# Fitting a Nanobody to a Bacterial Cadherin Domain-Containing Protein

The target is a cadherin domain-containing protein from an Oscillospiraceae bacterium, and the sequence used here may represent a single domain of it. The binding site consists of several β-strands and their neighbouring loops.

Target sequence: MNENISPPPETGTGYLVVQVTTANNAIPLANAAVTIRESDGGTVLYELRSGPDGRTDRVGLSAPPRSLSMSPSENRPYALYNIEVRLSDYENAFYQNVPVFDGITAIQQANLRPTPENGSPGDFTLNDGQQFEGEEPKLWRG

The binder is a nanobody of 113 residues, with three complementarity-determining loops (CDR1, CDR2 and CDR3) mounted on a framework.

Starting binder sequence: DVQLVESGGGLVQPGGSLRLSCAASESIAGIRMLAWYRQGPGEQRELVAVITNSNTEAYADSVKGRFTISRDNAKNMVYLLMSNLRPEDTAVYYCNRLGGEPWGQGTQVTVSS

Predicted complex (target, then binder):
């Protein structure tokens, strides 16, 4: 093998907050455990808890620098992260491929469903078009 | 090619509000990331807000807490609700798919007393 399959993102910093709710985003949920990972499944970057308003602390995450996208290039202007949210009495939630942009705060809405009456927590993944293959341009313009 | 037409700009006093609209010529339901950009006088176009089709919203720090992006896939509309406007928000605002072309004409927002 003569090189890395994809180059790592250059230095830049975006931000992420997770907002944890139930009842169609109407009721904030405190003390939910939130795990943020790199999108390719490995490294845990943060383990957070939601506060009384349902929001985690805002955390910094690597993203491609915005200055590198000032002209067309093959480099996409964001990095992707995966989020898992767990709270007792609620189904686990999993959000794949959350985009984070340099200098920008992403807010991921995590509306949890209560665990069914007969009682095992289910894993629940919101995969609403989380793959970007058909929509990403070959050249990015800023 | 989806054509996106911006509207709703105007002259507003500091502290005021506007809602910008972006009408698409075709369905936006399959477009994963839609965005508002702005370009102030003598400045480069900058990303202001992004909305995905998976419940992620993203905002530049300069507008966080004041602006809200939304999309209505059934009406093929993207919106930017701007509140507590400041003179530095003065710009032409553009809607596009992230990384997309072509650009529309934009809609002018002027915040001035």
């Amino acid at each position: 093998m003569n090189e890395n399959i994809s180059p790592p993102p250059e230095t830049g910093t975006g931000y992420l907050v997770v907002q944890v709710t139930t009842a169609n985003n109407a009721i904030p949920l405190a003390n939910a455990a939130v795990t943020i990972r790199e999108s390719d499944g490995g490294t845990v970057l943060y383990e957070l808890r939601s506060g009384p308003d349902g929001r985690t602390d805002r955390v910094g995450l690597s993203a491609p620098p915005r200055s590198l996208s000032m002209s067309p290039s093959e480099n996409r202007p964001y990095a992707l992260y995966n989020i898992e949210v767990r709270l007792s009495d609620y189904e686990n939630a999993f959000y794949q491929n959350v985009p984070v942009f340099d200098g920008i705060t992403a807010i991921q809405q995590a509306n949890l469903r209560p665990t069914p009456e007969n009682g095992s927590p289910g894993d629940f993944t919101l995969n609403d078009g989380q793959q970007f293959e058909g929509e990403e341009p070959k050249l990015w313009r800023g | 090619d989806v054509q996106l037409v911006e509207s709703g700009g105007g002259l507003v006093q500091p502290g005021g509000s506007l809602r910008l609209s972006c009408a698409a010529s075709e369905s936006i339901a399959g477009i994963r990331m839609l965005a508002w950009y702005r370009q102030g006088p003598g400045e480069q176009r900058e990303l202001v807000a992004v909305i995905t089709n998976s419940n992620t919203e993203a905002y530049a720090d300069s507008v966080k807490g004041r602006f809200t992006i939304s999309r209505d896939n059934a009406k093929n509309m993207v919106y930017l609700l701007m509140s507590n406007l400041r003179p530095e928000d003065t710009a032409v605002y553009y809607c596009n798919r992230l990384g997309g072309e072509p650009w529309g004409q934009g809609t002018q927002v002027t915040v001035s007393s």

All structures and changes in binding described here are computed predictions, and none has been measured in an experiment. Residues are numbered sequentially along each chain, not by an antibody scheme.

In the starting model, the binder's CDR2 runs alongside the target strand from Thr105 to Gln109, joined to it by main-chain hydrogen bonds. Nearby, binder residues Met33, Leu47, Val50, Thr52 and Leu98 cover a largely nonpolar patch formed by target Tyr78, Pro99, Phe101 and Ile104. Each design is made from, and compared with, the best one so far, called the reference.

## The aromatic patch and the adjoining strand

Design 1 puts phenylalanine in place of Leu98, a CDR3 residue that rests against target Tyr78, Phe101 and Trp140. The predicted consequence is weakened binding. The new ring keeps target Tyr78 and Phe101 as neighbours but exchanges Trp140 for Pro77. The binder also shifts, so that its Asn55 loses a hydrogen bond to target Gln108 and its Lys64 leaves target Thr105. Accommodating the larger side chain may therefore cost contacts elsewhere. The starting design remains the reference.

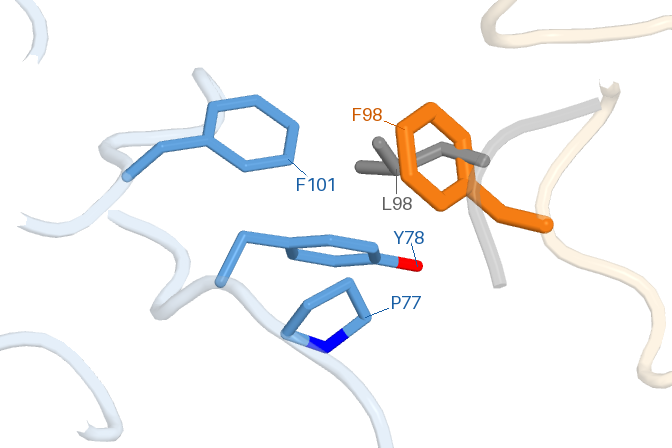
Phenylalanine (orange) in place of binder Leu98 (gray) beside target Pro77, Tyr78 and Phe101 (blue), with the old binder overlaid on the new pose. In every panel, a dashed line is a polar contact in that particular model; the description keeps to bonds found in a majority of the models.

Design 2 changes CDR2, with serine in place of Asn55, glutamine in place of Glu57 and isoleucine in place of Ala58. In the reference, Asn55 hydrogen-bonds through its backbone to target Gln108 and Gln109, Glu57 pairs with the backbone of target Ile107, and Ala58 lies against target Ala106. Introducing these mutations sharply lowers the predicted affinity, and they are discarded. No reliable arrangement of the complex emerges. A branched isoleucine could crowd the closely paired backbones, but its effect cannot be separated from those of the other mutations.

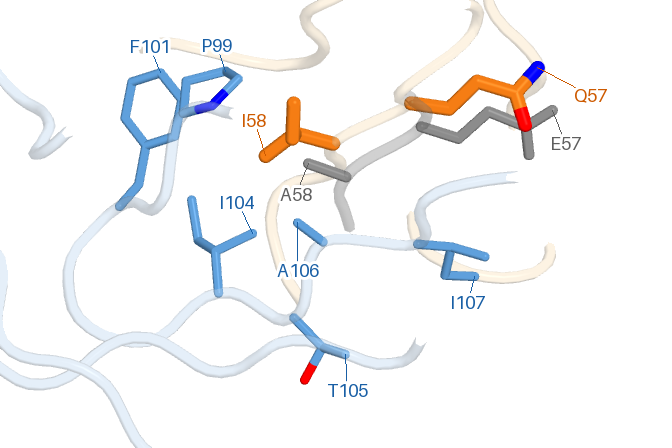
Isoleucine in place of binder Ala58 and glutamine in place of Glu57, with target Pro99, Phe101 and Ile104 to Ile107.

Design 3 has asparagine in place of Arg32, a CDR1 residue that contacts target Phe132. In this variant, modelled recognition of the target is poorer, so the reference stands. Asn32 still touches the same target ring, and the contacts offer no clear explanation for the loss.

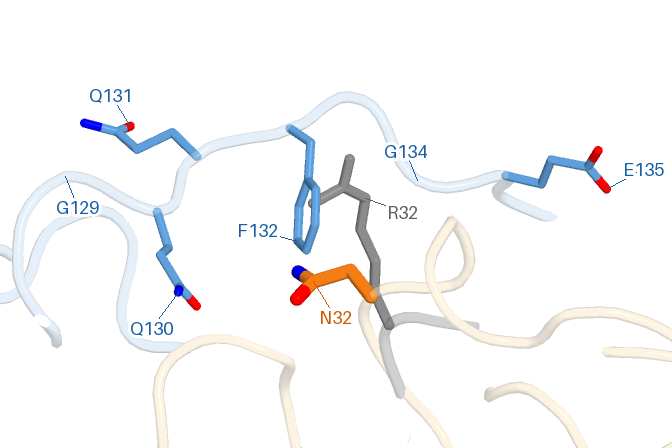
Asparagine in place of binder Arg32, near target Gln130, Gln131 and Phe132.

Design 4 combines asparagine in place of Arg32, leucine in place of Thr56 and phenylalanine in place of Leu98. The original Thr56, in CDR2, hydrogen-bonds to target Gln108, while the other two residues have the aromatic neighbours already described. The computed consequence is strengthened binding, and all three mutations pass into a new reference.

Binder Leu56 now lies against target Val98, Ala106 and Gln108. Asn32 touches target Gln131 and bonds through its backbone to target Glu133, and binder Phe98 meets target Pro77, Phe101 and Trp140. Burial of nonpolar surface by leucine is a plausible contribution, since the other two mutations are each unfavorable alone. However, mutations can alter one another's effects, and this comparison credits only the combination.

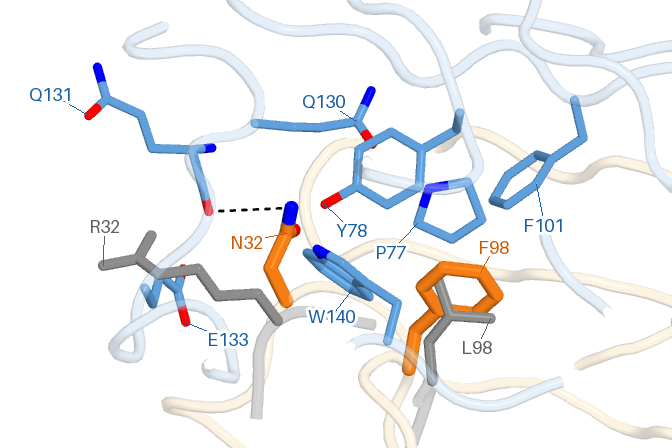
Asparagine in place of binder Arg32 and phenylalanine in place of Leu98, with target Pro77, Phe101, Gln131, Glu133 and Trp140.

## CDR2 along the strand, and the flanking loops

Design 5 puts glycine in place of Ala58, removing the binder methyl group next to target Ala106. Introducing this mutation raises the predicted affinity, and the design becomes the reference. Gly58 only grazes target Ile104, Thr105 and Ala106. The binder settles into a different position, giving up the salt bridge from its Asp61 to target Arg58 and the contact from its Lys64 to target Thr105. These contact changes do not explain the gain. Glycine's small size and conformational freedom may let CDR2 follow the strand with less strain.

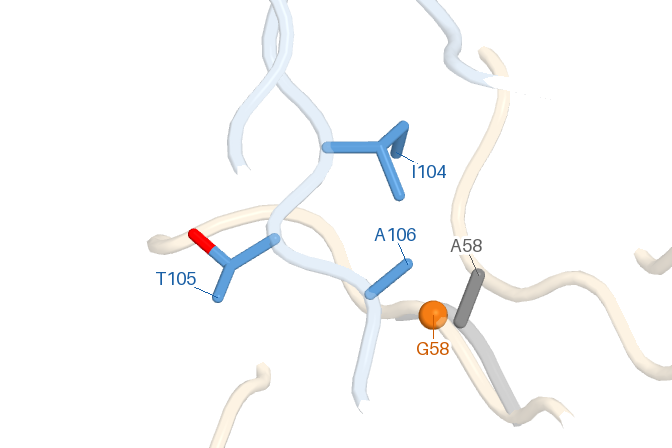
Glycine in place of binder Ala58, opposite target Ile104, Thr105 and Ala106.

Design 6 carries isoleucine in place of Leu56, phenylalanine in place of Tyr59 and tryptophan in place of Phe98. In the current reference, Leu56 touches target Ala106 and Gln108, Tyr59 pairs with the backbone of target Thr105, and Phe98 sits against target Pro77 and Phe101. Predicted recognition by this variant is far poorer, and it is set aside. The model cannot place the binder with confidence, so the cause is uncertain. Each mutation preserves the general chemical class of its residue, but the changes in branching, ring size or hydroxyl content may still disturb the fit.

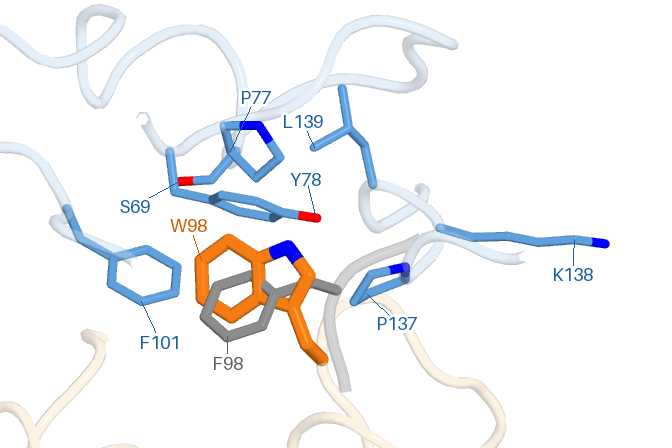
Tryptophan in place of binder Phe98, with target Pro77, Tyr78, Phe101 and Pro137.

Design 7 has a single mutation, glutamine in place of Leu56, at the contact with target Ala106 and Gln108. The expected consequence is greatly weakened binding, so leucine stays. There is no dependable bound structure to inspect. A likely reason is that glutamine brings a polar amide to a partly nonpolar surface, where it would have to shed water without finding suitable hydrogen-bond partners.

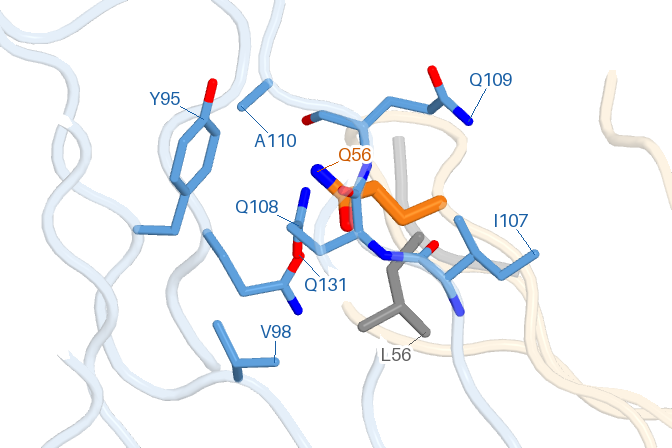
Glutamine in place of binder Leu56, overlaid on the earlier design's pose near target Tyr95, Val98 and Gln108.

Design 8 uses histidine in place of Thr52, tyrosine in place of Ser54 and threonine in place of Leu56. Thr52 touches target Pro99, and Leu56 covers target Ala106 and Gln108. Ser54 contacts target Gly129, bonds to the backbone of target Gln130, and uses its own backbone to bond to target Gln108. Introducing these mutations greatly lowers the computed affinity, and none is kept.

His52 touches target Pro99 and Gln131, Thr56 contacts and hydrogen-bonds to target Gln108, and binder Asp61 regains its salt bridge. Tyr54, however, merely brushes target Asp128 and makes none of serine's hydrogen bonds. Their loss, together with reduced nonpolar coverage at position 56, may outweigh the added contacts.

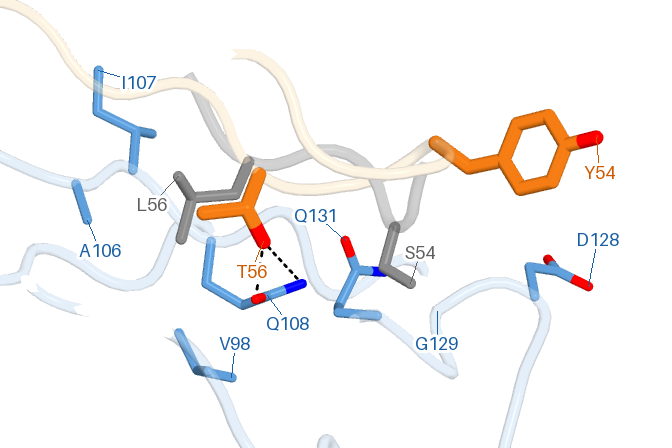
Threonine in place of binder Leu56 and tyrosine in place of Ser54, with target Ala106, Gln108, Asp128 and Gly129.

Design 9 has isoleucine in place of Leu56, leucine in place of Glu57 and leucine in place of Phe98. On the target, the outgoing residues respectively contact Ala106 and Gln108, the backbone of Ile107, and Pro77 and Phe101. Modelled recognition is poorer in this variant, leaving the reference unchanged.

Ile56 touches target Val98 and Gln108, Leu57 preserves the backbone pairing, and binder Leu98 meets target Pro77, Tyr78 and Phe101. The binder shifts, bringing its Tyr37 to target Ser69 and Met70 and its Tyr59 against target Ile107. Meanwhile, its Thr52 leaves target Pro99, and its Ser54 and Asn55 lose hydrogen bonds to target Gln108 and Gln109, respectively. The new contacts apparently fail to compensate for loosening this end of CDR2.

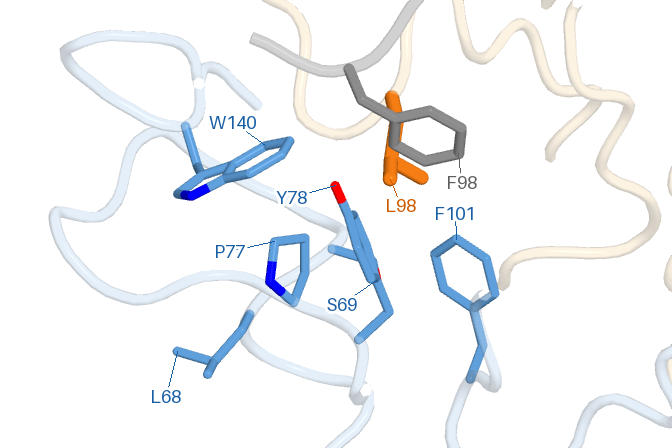
Leucine in place of binder Phe98, with target Ser69, Pro77, Tyr78, Phe101 and Trp140.

Design 10 contains serine in place of Asn32, glutamine in place of Gly58 and phenylalanine in place of Tyr59. In the reference, Asn32 hydrogen-bonds to target Gln131, Gly58 skims the target strand, and Tyr59 pairs with the backbone of target Thr105. The predicted consequence is much weaker binding, and the design is dropped. No well-defined complex is obtained. As in design 2, a larger residue at binder position 58 might obstruct strand pairing, although neither design isolates that change.

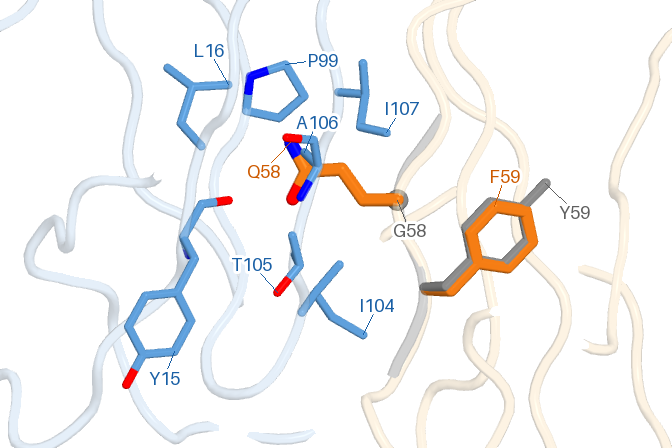
Glutamine in place of binder Gly58 and phenylalanine in place of Tyr59, overlaid on the earlier design's pose beside target Ile104 to Ile107.

Design 11 puts threonine in place of Leu56, the binder residue over target Ala106 and Gln108, and changes nothing else. Introducing threonine lowers the predicted affinity, so leucine is retained. Thr56 hydrogen-bonds to target Gln108 and binder Lys64 returns to target Thr105, but the contact with target Ala106 disappears. This reversal isolates one mutation from design 4 and suggests that leucine's packing is worth more here than threonine's hydrogen bond.

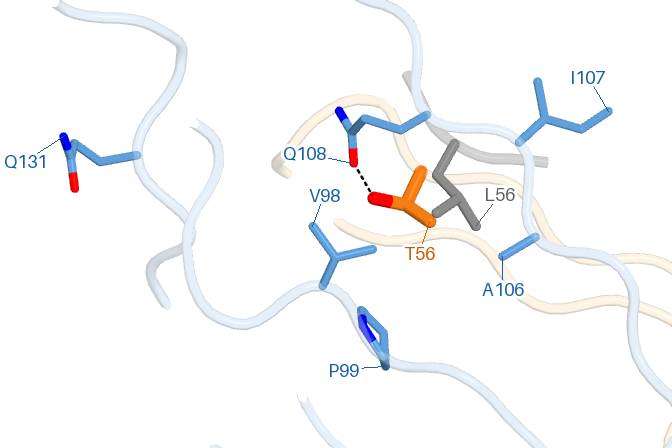
Threonine in place of binder Leu56, with target Val98, Ala106 and Gln108.

## The target's C-terminal segment

Design 12 has asparagine in place of Ser54, the CDR2 residue that contacts target Gln108, Gly129 and Gln130. Predicted recognition of the target is better in this variant, which becomes the reference. Asn54 keeps the main-chain bond to target Gln108 while reaching target Phe132 and hydrogen-bonding to the backbone of target Glu133. The salt bridge between binder Asp61 and target Arg58 also returns. The longer amide side chain seems well suited to linking two target segments without pulling CDR2 off the strand.

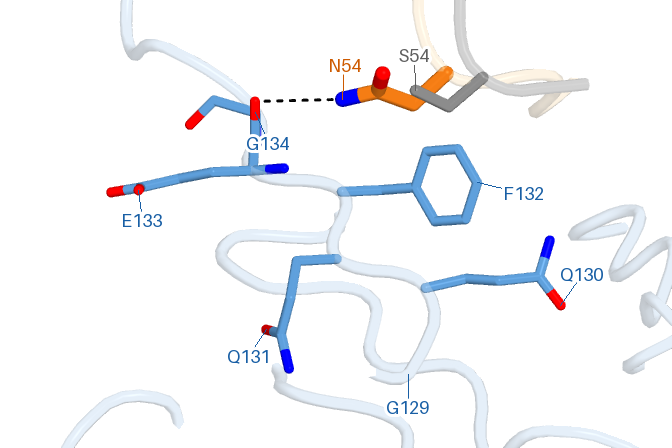
Asparagine in place of binder Ser54, beside the target segment from Gly129 to Gly134.

Design 13 combines isoleucine in place of Leu56, tyrosine in place of Phe98 and leucine in place of Gly99. Leu56 rests on target Ala106 and Gln108, Phe98 rests on target Pro77 and Phe101, and Gly99 has only glancing contact with target Leu139. The computed consequence is severely weakened binding, and the reference is kept. The binder has no convincing placement on the target. Added bulk in CDR3 or altered branching at position 56 could be responsible.

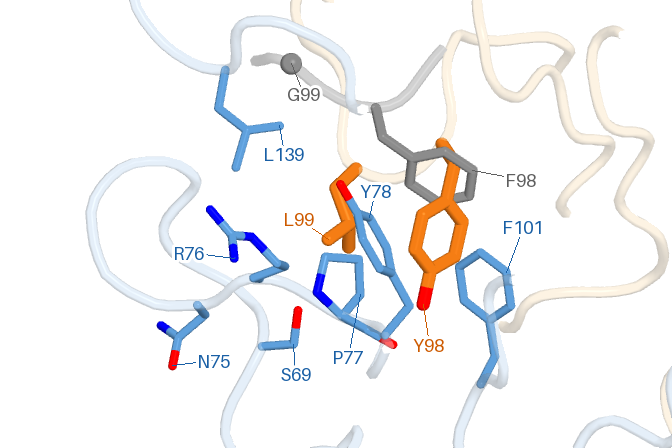
Tyrosine in place of binder Phe98 and leucine in place of Gly99, overlaid on the earlier design's pose near target Pro77, Tyr78, Phe101 and Leu139.

Design 14 puts glutamine in place of Glu101 in CDR3. This glutamate forms a salt bridge with target Arg141 in the starting model but has no persistent partner in the reference. Introducing glutamine keeps the predicted affinity about the same, and the mutation is not adopted. Gln101 also lacks a lasting contact, which suggests that the charge matters little in this arrangement.

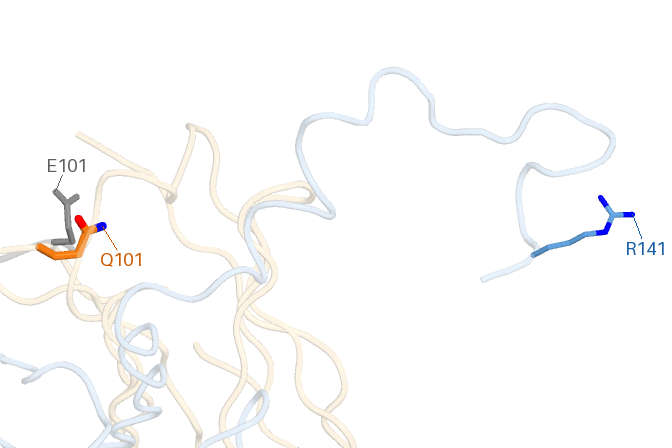
Glutamine in place of binder Glu101, shown with target Arg141.

Design 15 has serine in place of Gly99, the CDR3 residue that lightly brushes target Leu139. In this variant, modelled recognition is essentially intact, and the reference stays as it is. Ser99 makes no sustained contact with the target, while binder Asn55 gains a contact with target Gln109. Binder position 99 probably lies far enough toward the rim to tolerate a small side chain.

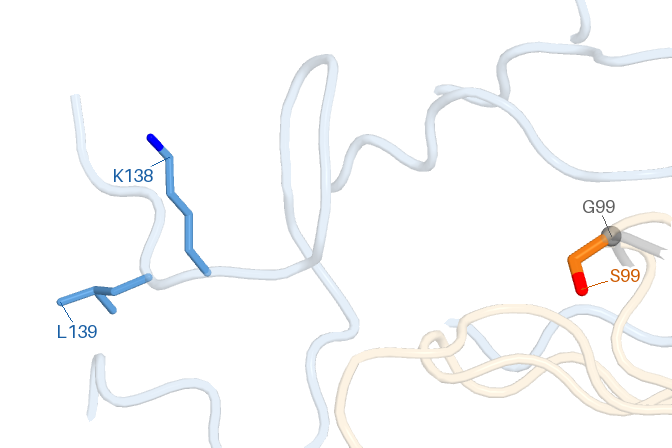
Serine in place of binder Gly99, shown with target Lys138 and Leu139.

## The interface as a whole

The best design overall is design 12, which has a confidently modelled interface and is predicted to bind far better than the starting nanobody. It carries asparagine in place of Arg32, asparagine in place of Ser54, leucine in place of Thr56, glycine in place of Ala58 and phenylalanine in place of Leu98.

Final binder sequence: DVQLVESGGGLVQPGGSLRLSCAASESIAGINMLAWYRQGPGEQRELVAVITNNNLEGYADSVKGRFTISRDNAKNMVYLLMSNLRPEDTAVYYCNRFGGEPWGQGTQVTVSS

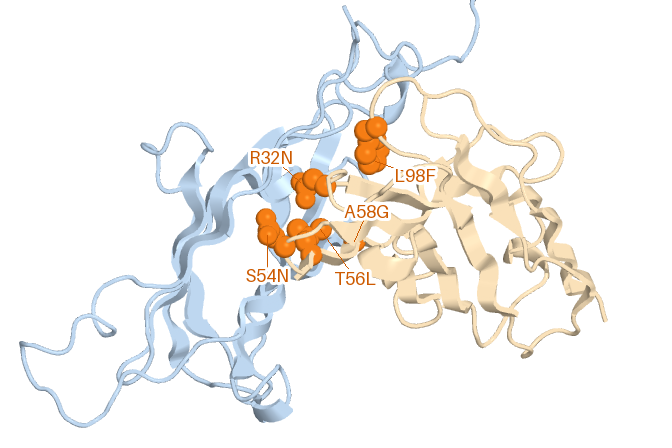
The whole final complex, with the target in pale blue, the binder in pale orange and the side chains that differ from the start as orange spheres.

The predictions favor a binder whose CDR2 pairs closely with the target strand, with the backbones of positions 55, 57 and 59 bonded to target Gln109, Ile107 and Thr105. Along this stretch they favor asparagine at 54 to reach target Phe132 and Glu133, leucine at 56 to cover target Ala106 and Gln108, and glycine at 58. Framework Asp61 adds a salt bridge to target Arg58, although that bridge appears in both better and poorer designs.

Beside the strand, the favored model covers the patch around target Pro99 and Phe101 with the mostly nonpolar binder residues Met33, Leu47, Val50, Thr52 and Phe98. Binder Phe98 and Asn32 are supported only in combination with Leu56, because each alone lowers the predicted affinity of the starting design. Binder positions 99 and 101 tolerate the modest changes tried singly.

The predictions argue most directly against polar glutamine or threonine at binder position 56. Less certainly, because these mutations occur only in groups, they disfavor isoleucine at 56, bulky residues at 54, 58 and 99, phenylalanine at 59, and side chains larger than phenylalanine at 98. Overall, they favor side chains that fit the neighbouring surface while leaving the backbone pairing undisturbed.